# Side-chain swaps in a nanobody against an AsnC family regulator

The nanobody covered a helix and a nearby strand of its target, an AsnC family transcriptional regulator from Alphaproteobacteria. This surface mixed charged and hydrophobic side chains. Of the binder's three loops, CDR2 lay against the helix, CDR3 ran along the strand, and CDR1 reached the strand's end and the loop beyond. All structures and binding effects described here were predicted, and none was measured.

Target sequence: MSERDHPGRDPRAADNRDLDNRAPDNSDRDNRGLDPHDRRLLALVQRNNRRSHDALAAELNLSASAVRRRLKRLRDEGVIVGDVSIVEPGRRMVTVITSIRLLRETHAVYEAFKRRMRDSNAVAQCYTVSGEADFIVIAHFDDLKRYEEWIDRYILTDDAVQRSETNIVYSRVKYETAVSV

Starting nanobody: EVQLLESGGGLVQPGGSLRLSCAASGFPFEIYAMSWVRQAPGKGPEWVSGITMLGLSTYYADSVQGRFTISRDNSKNTLYLQMNSLRAEDTAVYYCARVSVRYEDGKFIIGRIYSRGQGTLVTVSS

Structure prediction before any mutation:
Amino acid sequence: MSERDHPGRDPRAADNRDLDNRAPDNSDRDNRGLDPHDRRLLALVQRNNRRSHDALAAELNLSASAVRRRLKRLRDEGVIVGDVSIVEPGRRMVTVITSIRLLRETHAVYEAFKRRMRDSNAVAQCYTVSGEADFIVIAHFDDLKRYEEWIDRYILTDDAVQRSETNIVYSRVKYETAVSV
Amino acid sequence: EVQLLESGGGLVQPGGSLRLSCAASGFPFEIYAMSWVRQAPGKGPEWVSGITMLGLSTYYADSVQGRFTISRDNSKNTLYLQMNSLRAEDTAVYYCARVSVRYEDGKFIIGRIYSRGQGTLVTVSS
Repeated sequence: MSERDHPGRDPRAADNRDLDNRAPDNSDRDNRGLDPHDRRLLALVQRNNRRSHDALAAELNLSASAVRRRLKRLRDEGVIVGDVSIVEPGRRMVTVITSIRLLRETHAVYEAFKRRMRDSNAVAQCYTVSGEADFIVIAHFDDLKRYEEWIDRYILTDDAVQRSETNIVYSRVKYETAVSV
Repeated sequence: EVQLLESGGGLVQPGGSLRLSCAASGFPFEIYAMSWVRQAPGKGPEWVSGITMLGLSTYYADSVQGRFTISRDNSKNTLYLQMNSLRAEDTAVYYCARVSVRYEDGKFIIGRIYSRGQGTLVTVSS
């Protein structure tokens, strides 16, 4: 696919900038359709998404219009799925990691649990996992009282839950959202 | 360093009462569920009772239900076990344990034991 061209922008604005006039070399794309410029751009914006298109363009040796067009395409194609701020939690915030074992019997039971986890505002992450647990749930609460209410409401009263085990997070040694691309 | 120090054991007649205490230090007491575990002479460990972090829920083995009461005072970092109507089969070393919160079939069970104290001996005999 050509890296060029938004209708309201100069799709070939790189006449003065040889590096961003070239059509992408398809032999350089990975199995997700990302070329080396896409991959470098993704690495940068995953660490700091507040840099201007001019600053990104300068570092990548691209025009600002090429950066803008690539970012738009990466969002439209679902490679970039969101832009968010990461905040420092308050000192009283409690994070839990809860492993869940469901009764083994049906797909419907598993899908119902997934929906309950998606619908809970306290749940930040929920993974299906290999091993003796079926799910790992990561949730945040304003205090321990809210956790005890949540576990009672969402886990202890759910007849589909065979076993749960909760570990309270003592400290956040590392938190990172960036992935290699 | 994590410390759990049990006290309050002793010799008591059948039908009597004792109150055990466990003083905790070296860790944030309020973020751990706690349990009492006992070990009778020549027997394996037996879970007795558990309590959630804020004490909102308490749980008991069938053998002690109605006779024992677990409680905690997070401001004093202390766990308690009030034992009433004691029987000879309650004779054991009682350990305070810092545990993970584990539920099975909607019931609290002892999960991972992170640490326990040295124990306090309770002897029930006439």

Residues are numbered sequentially along each chain, without an antibody numbering scheme. Each swap was made on the best design so far and compared with it.

## CDR3 along the target strand

The first design changed binder arginine 112 to glutamate, where the arginine had only grazed target Glu165. Computed binding held steady, and the swap was not kept. Glu112 put a negative charge near Glu165, but this position was perhaps too peripheral for the repulsion to matter.

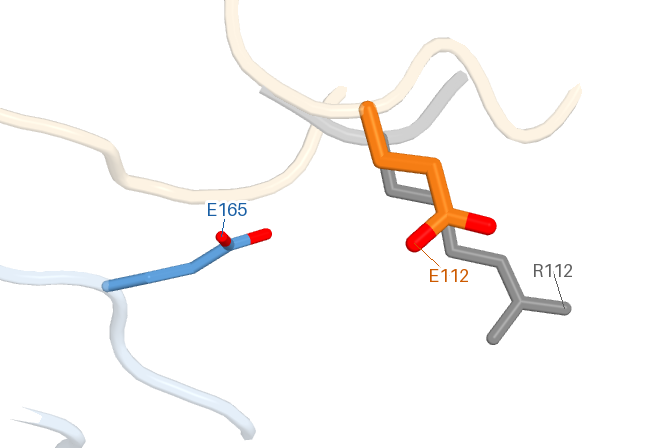
Arginine 112 to glutamate near target Glu165, with the old side chain in gray, the new one in orange and the target's residues in blue. Each close-up shows one of several predicted models, with close polar atoms joined by dashes; the text goes by what most predictions agree on, which may be fewer bonds.

Next came binder arginine 102 to tyrosine. Arg102 had rested against target Arg163 and Glu165, bringing two positive charges close together. The design outperformed the start in silico and was carried forward. Tyr102 touched the same two residues, probably with the advantage of no longer repelling Arg163. Other contacts shifted too: binder Tyr32 gained a hydrogen bond to target Tyr170, while binder Ser100 lost one to Glu165.

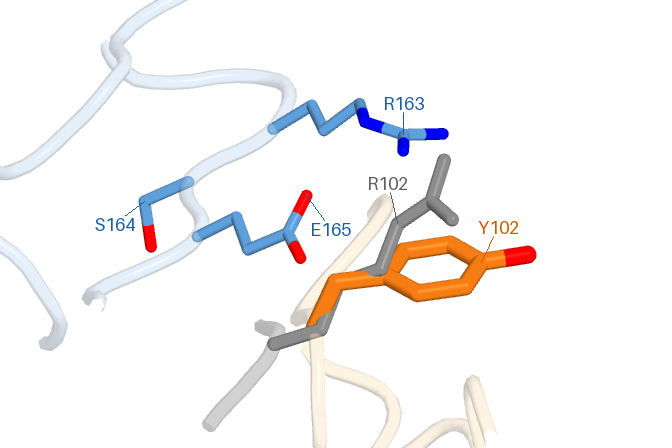
Arginine 102 to tyrosine, with target Arg163, Ser164 and Glu165.

## The target helix and the flank of CDR3

In CDR2, leucine 56 to isoleucine altered a side chain that lay against target Glu148. The design performed on a par with the best design so far in silico, so Leu56 stayed. Isoleucine made the same contact, suggesting that the branching of the side chain mattered little.

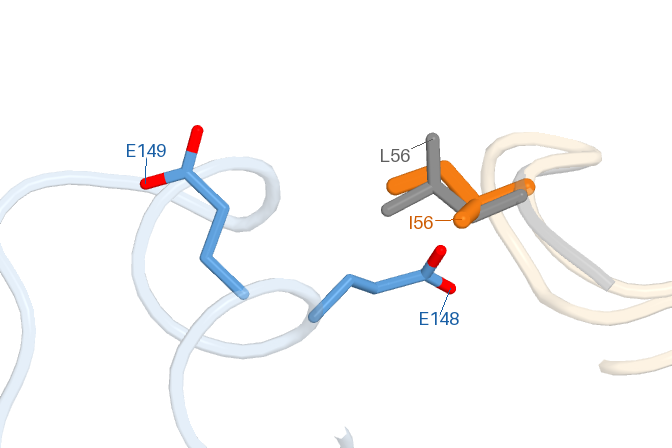
Leucine 56 to isoleucine, beside target Glu148 and Glu149.

Binder leucine 54 to asparagine replaced a residue that touched target Leu144, Lys145 and Glu148 and hydrogen-bonded to Glu148 through its backbone. Computed binding went down sharply, and the swap was dropped. No reliable bound arrangement emerged, so there were no new contacts to interpret. A polar amide may have been a poor partner for Leu144 and the hydrocarbon stem of Lys145.

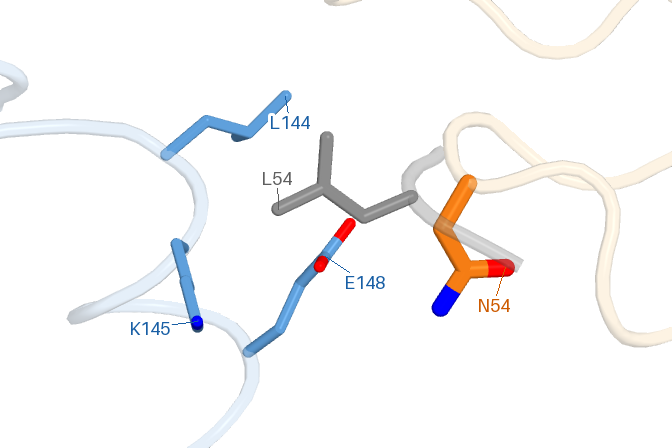
Leucine 54 to asparagine, with target Leu144, Lys145 and Glu148.

In CDR3, tyrosine 114 to histidine followed. Tyr114 had hydrogen-bonded to target Asn167 at the start, but had no lasting target contact in the best design so far. The design underperformed in silico and was set aside. His114 also lacked a stable partner, and CDR1 gained contacts with target Ile168 and Tyr170, so the contacts did not explain the decline.

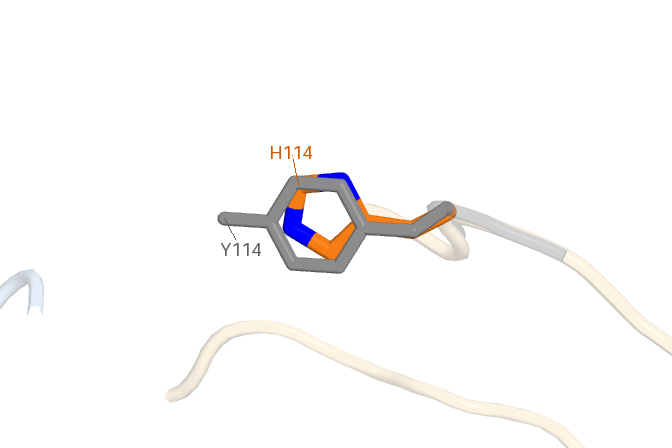
Tyrosine 114 to histidine, with the old binder laid onto the new pose and no target residue close enough to draw.

Another design changed binder leucine 54 to alanine, at the position facing target Leu144, Lys145 and Glu148. Computed binding went up, and Ala54 was kept alongside Tyr102. Alanine preserved those contacts and the backbone hydrogen bond. Binder Leu56 now also touched Lys145 and made its own backbone hydrogen bond to Glu148, although binder Glu104 lost a salt bridge to target Arg101. The smaller nonpolar side chain probably let CDR2 settle more snugly on the helix.

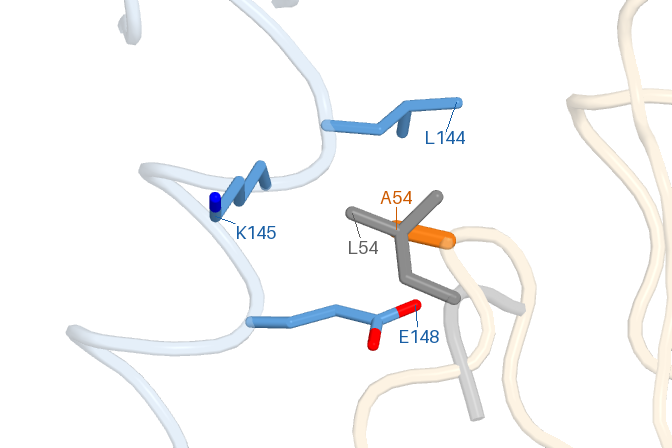
Leucine 54 to alanine, facing target Leu144, Lys145 and Glu148.

## CDR3 and the space between helix and strand

Binder isoleucine 110 to leucine concerned a residue with no persistent contact with the target. This design underperformed the best design so far in silico, and Ile110 was retained. Leucine made no regular contact either, leaving the loss unexplained, though an effect on the shape of CDR3 was possible.

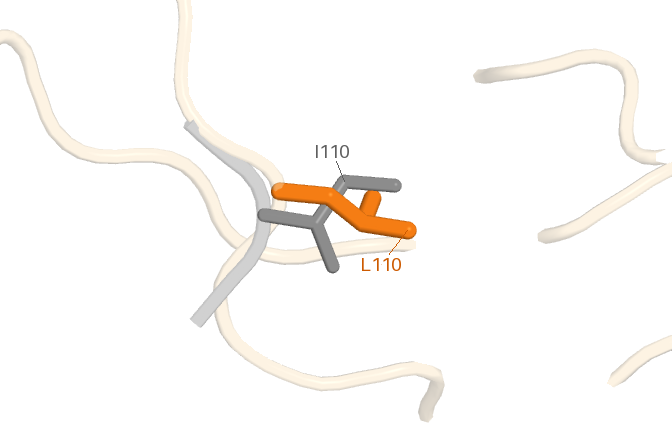
Isoleucine 110 to leucine, with no target residue near enough to show.

Binder valine 101 to arginine put a long, charged side chain where valine had only brushed target Glu165. Computed binding went far down, and the swap was discarded. The binder could no longer be placed on the target with confidence. One possible cause was the cost of confining a charge near hydrophobic residues of the helix.

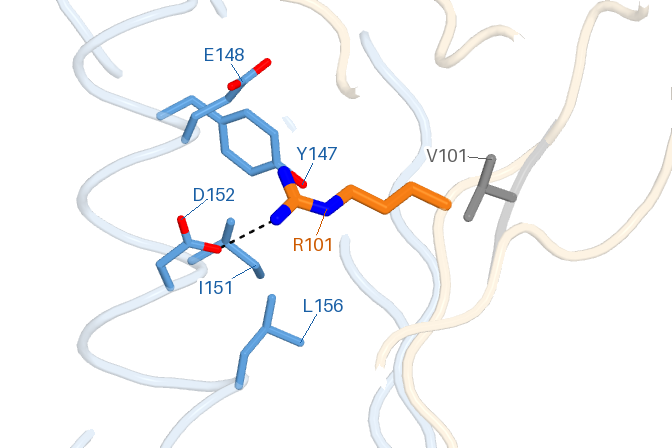
Valine 101 to arginine, with target Tyr147, Glu148, Ile151, Asp152 and Leu156.

At the same position, valine 101 to glycine removed the side chain from the residue that skimmed target Glu165. The design underperformed in silico, so valine stayed. Gly101 still touched Glu165 lightly, and the loss may instead have come from a looser backbone or from space left unfilled.

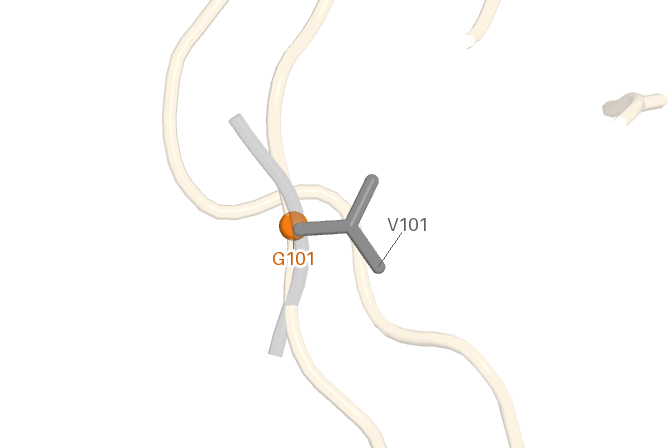
Valine 101 to glycine, with no target residue within drawing range.

Valine 101 to tyrosine then placed an aromatic ring at this binder position, where valine's contact with target Glu165 was faint. Computed binding went up, making this the best design so far. Tyr101 lightly touched target Tyr147 as well as Glu165. In CDR2, Thr52 came against target Glu148, while Ala54 stopped packing there and Met53 lost target Ile168. Given the arginine and glycine results, uncharged bulk seemed to suit the space, although such light contacts explained the gain only in part.

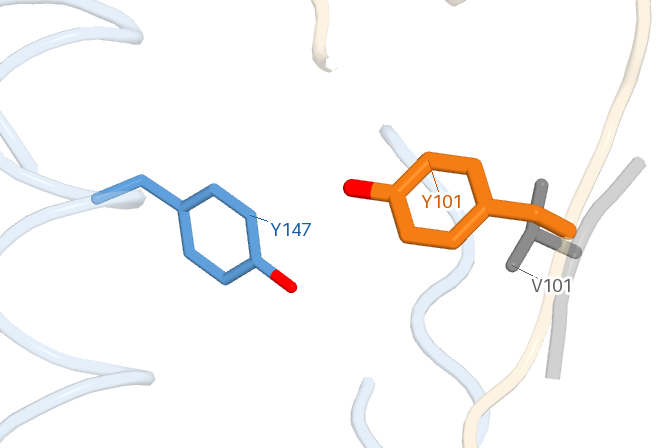
Valine 101 to tyrosine, beside target Tyr147.

## CDR2 around target Glu148

Binder serine 57 to alanine removed a hydroxyl from a residue in marginal contact with target Glu148. Computed binding was essentially unchanged, and Ser57 remained. Ala57 touched Glu148 just as faintly, and binder Ala54 took over from Thr52 in packing against that glutamate. The hydroxyl appeared to contribute little.

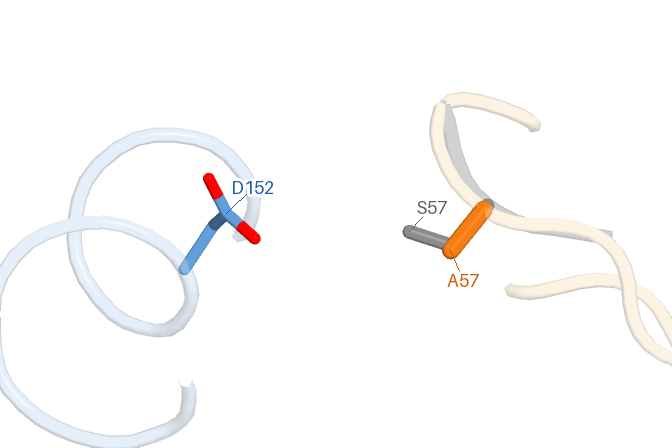
Serine 57 to alanine, shown with target Asp152.

The next swap was binder methionine 53 to proline. Met53 had nestled against target Leu144 and Tyr147, with a backbone hydrogen bond to Glu148. The design underperformed in silico and was not carried forward. Pro53 merely grazed Leu144 and Glu148, and the hydrogen bond was gone. Proline lacks both methionine's reach and a backbone amide hydrogen, and either shortfall could have contributed.

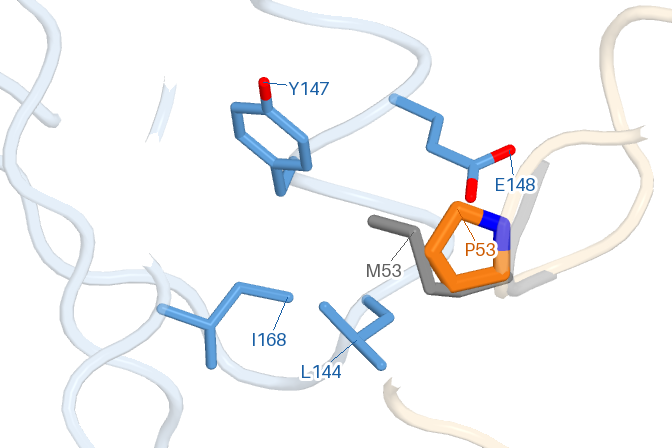
Methionine 53 to proline, among target Leu144, Tyr147, Glu148 and Ile168.

Binder leucine 56 to serine shortened a residue that by now spanned target Lys145, Glu148 and Glu149, its backbone hydrogen-bonded to Glu148. Computed binding stayed level, and leucine was retained. Ser56 lost Lys145 and Glu149 but kept the backbone bond and added a side-chain hydrogen bond to Glu148. The new polar contact may have offset the lost packing.

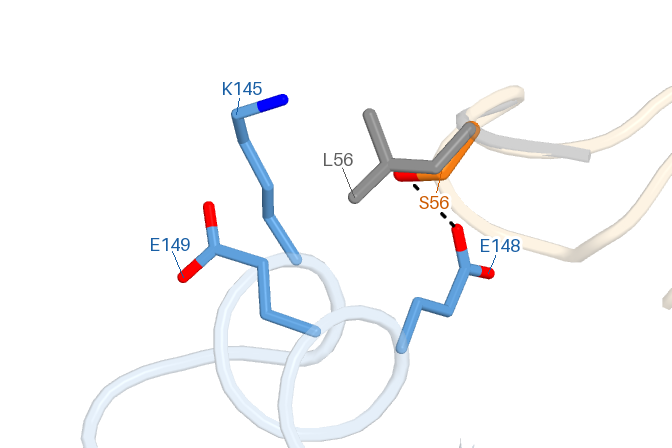
Leucine 56 to serine, with target Lys145, Glu148 and Glu149.

## Across the strand and helix faces

In CDR3, tyrosine 102 to phenylalanine took the hydroxyl off the ring lying on target Arg163 and Glu165. The design roughly matched the best design so far in silico, and Tyr102 stayed. Phenylalanine kept both contacts, which suggested that the uncharged ring was the useful feature.

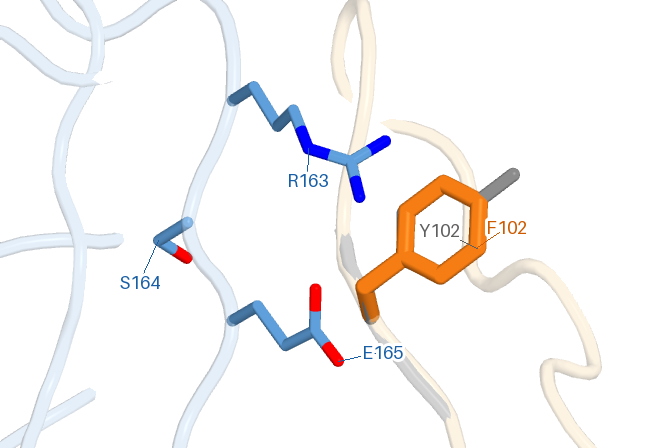
Tyrosine 102 to phenylalanine, against target Arg163, Ser164 and Glu165.

In CDR2, alanine 54 to arginine enlarged a residue that sat against target Leu144 and Lys145, with a backbone hydrogen bond to Glu148. The design underperformed by a wide margin in silico and was dropped. Arg54 kept these contacts and also lay against Glu148, while binder Thr52 lost its packing there. Those changes hardly accounted for so large a fall, but crowding and a positive charge beside Lys145 were plausible causes.

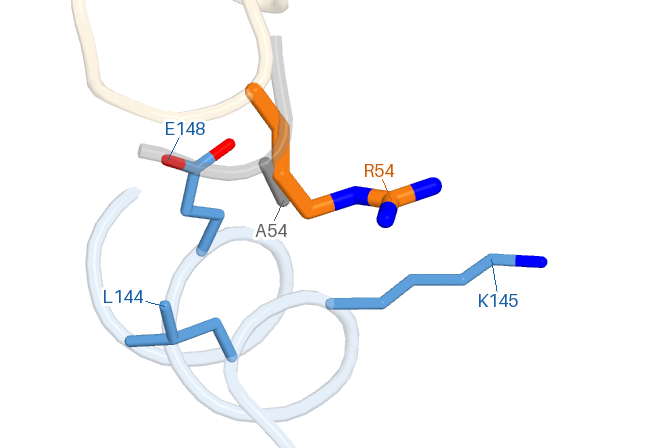
Alanine 54 to arginine, with target Leu144, Lys145 and Glu148.

Binder tyrosine 103 to valine changed a CDR3 residue that leaned on target Leu156 and paired backbone to backbone with Ser164. Computed binding went down, so tyrosine was kept. Val103 retained both interactions, though its smaller side chain probably covered less hydrophobic surface around Leu156.

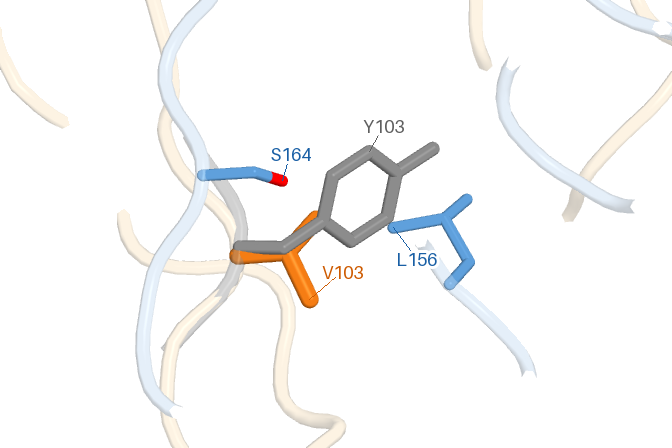
Tyrosine 103 to valine, near target Leu156 and Ser164.

In CDR1, glutamate 30 to glutamine neutralized a residue that was just within reach of target Leu144. There was no appreciable change in computed binding, and Glu30 remained. Gln30 made the same slight contact, so the charge seemed unimportant here.

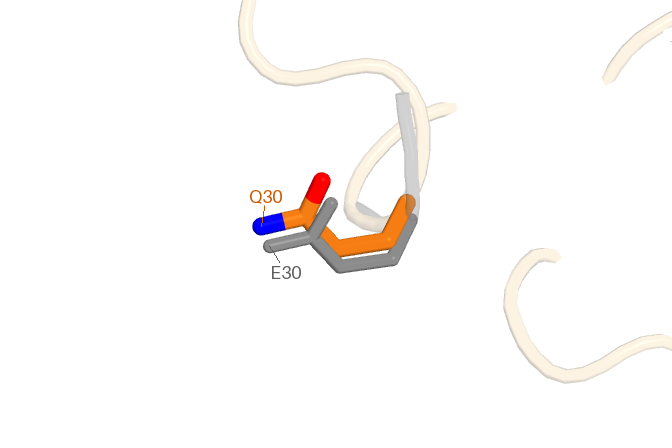
Glutamate 30 to glutamine, with no target residue close enough to appear.

Binder tyrosine 102 to lysine exchanged the ring on target Arg163 and Glu165 for a flexible, charged chain. The design underperformed in silico and was not kept. Lys102 touched both residues but brought a positive charge close to Arg163. As with the starting arginine, repulsion probably outweighed any attraction to Glu165.

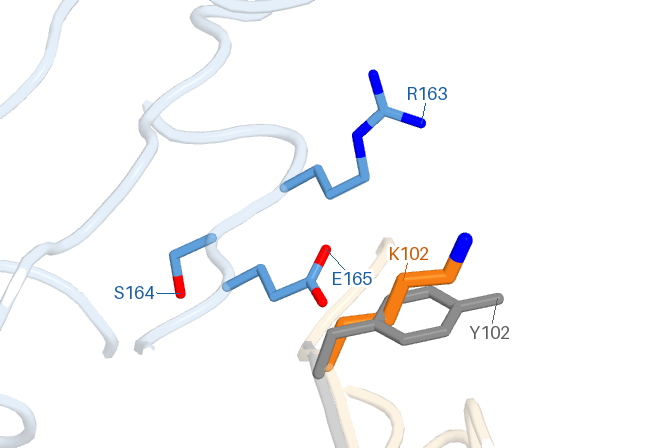
Tyrosine 102 to lysine, with target Arg163, Ser164 and Glu165.

## The whole interface

The best design overall combined leucine 54 to alanine, valine 101 to tyrosine and arginine 102 to tyrosine. It far outperformed the start in silico, and its interface was predicted with moderate confidence.

Final nanobody: EVQLLESGGGLVQPGGSLRLSCAASGFPFEIYAMSWVRQAPGKGPEWVSGITMAGLSTYYADSVQGRFTISRDNSKNTLYLQMNSLRAEDTAVYYCARVSYYYEDGKFIIGRIYSRGQGTLVTVSS

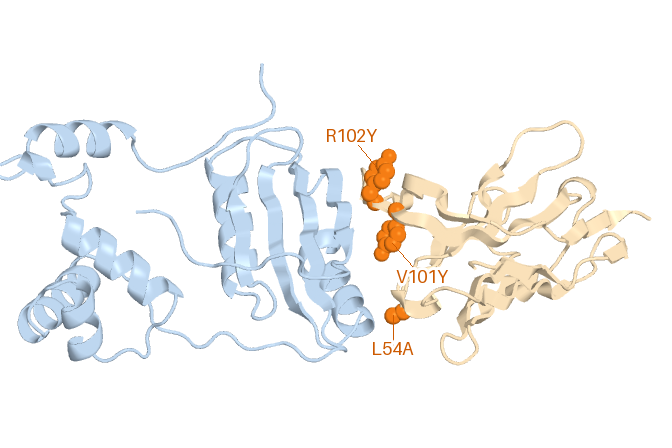
The whole final complex, with the target in pale blue, the binder in pale orange and the side chains that differ from the start as orange spheres.

On the helix, the predictions favored a CDR2 that hydrogen-bonded to target Glu148 through the side chain of Thr52 and the backbones of residues 53, 54 and 56. Binder position 53 did better with methionine, which reached target Leu144 and Tyr147, than with proline. Position 54 did best with small, nonpolar alanine, whereas position 56 accepted leucine, isoleucine or serine.

Along the strand, the predictions favored uncharged aromatic residues at binder positions 101 to 103: tyrosine near target Tyr147, tyrosine or phenylalanine over Arg163 and Glu165, and tyrosine on Leu156. The modelled interface also included backbone pairing of binder Tyr103 and Asp105 with target Ser164 and Gln162, a salt bridge from binder Glu104 to target Arg163, and contacts from binder Ile31 and Tyr32 to target Tyr170.

The predictions argued against asparagine or arginine at binder position 54, proline at 53, arginine or glycine at 101, a positive charge at 102 and valine at 103. They also favored keeping binder Ile110 and Tyr114, where modest swaps lowered computed binding even without a lasting contact with the target.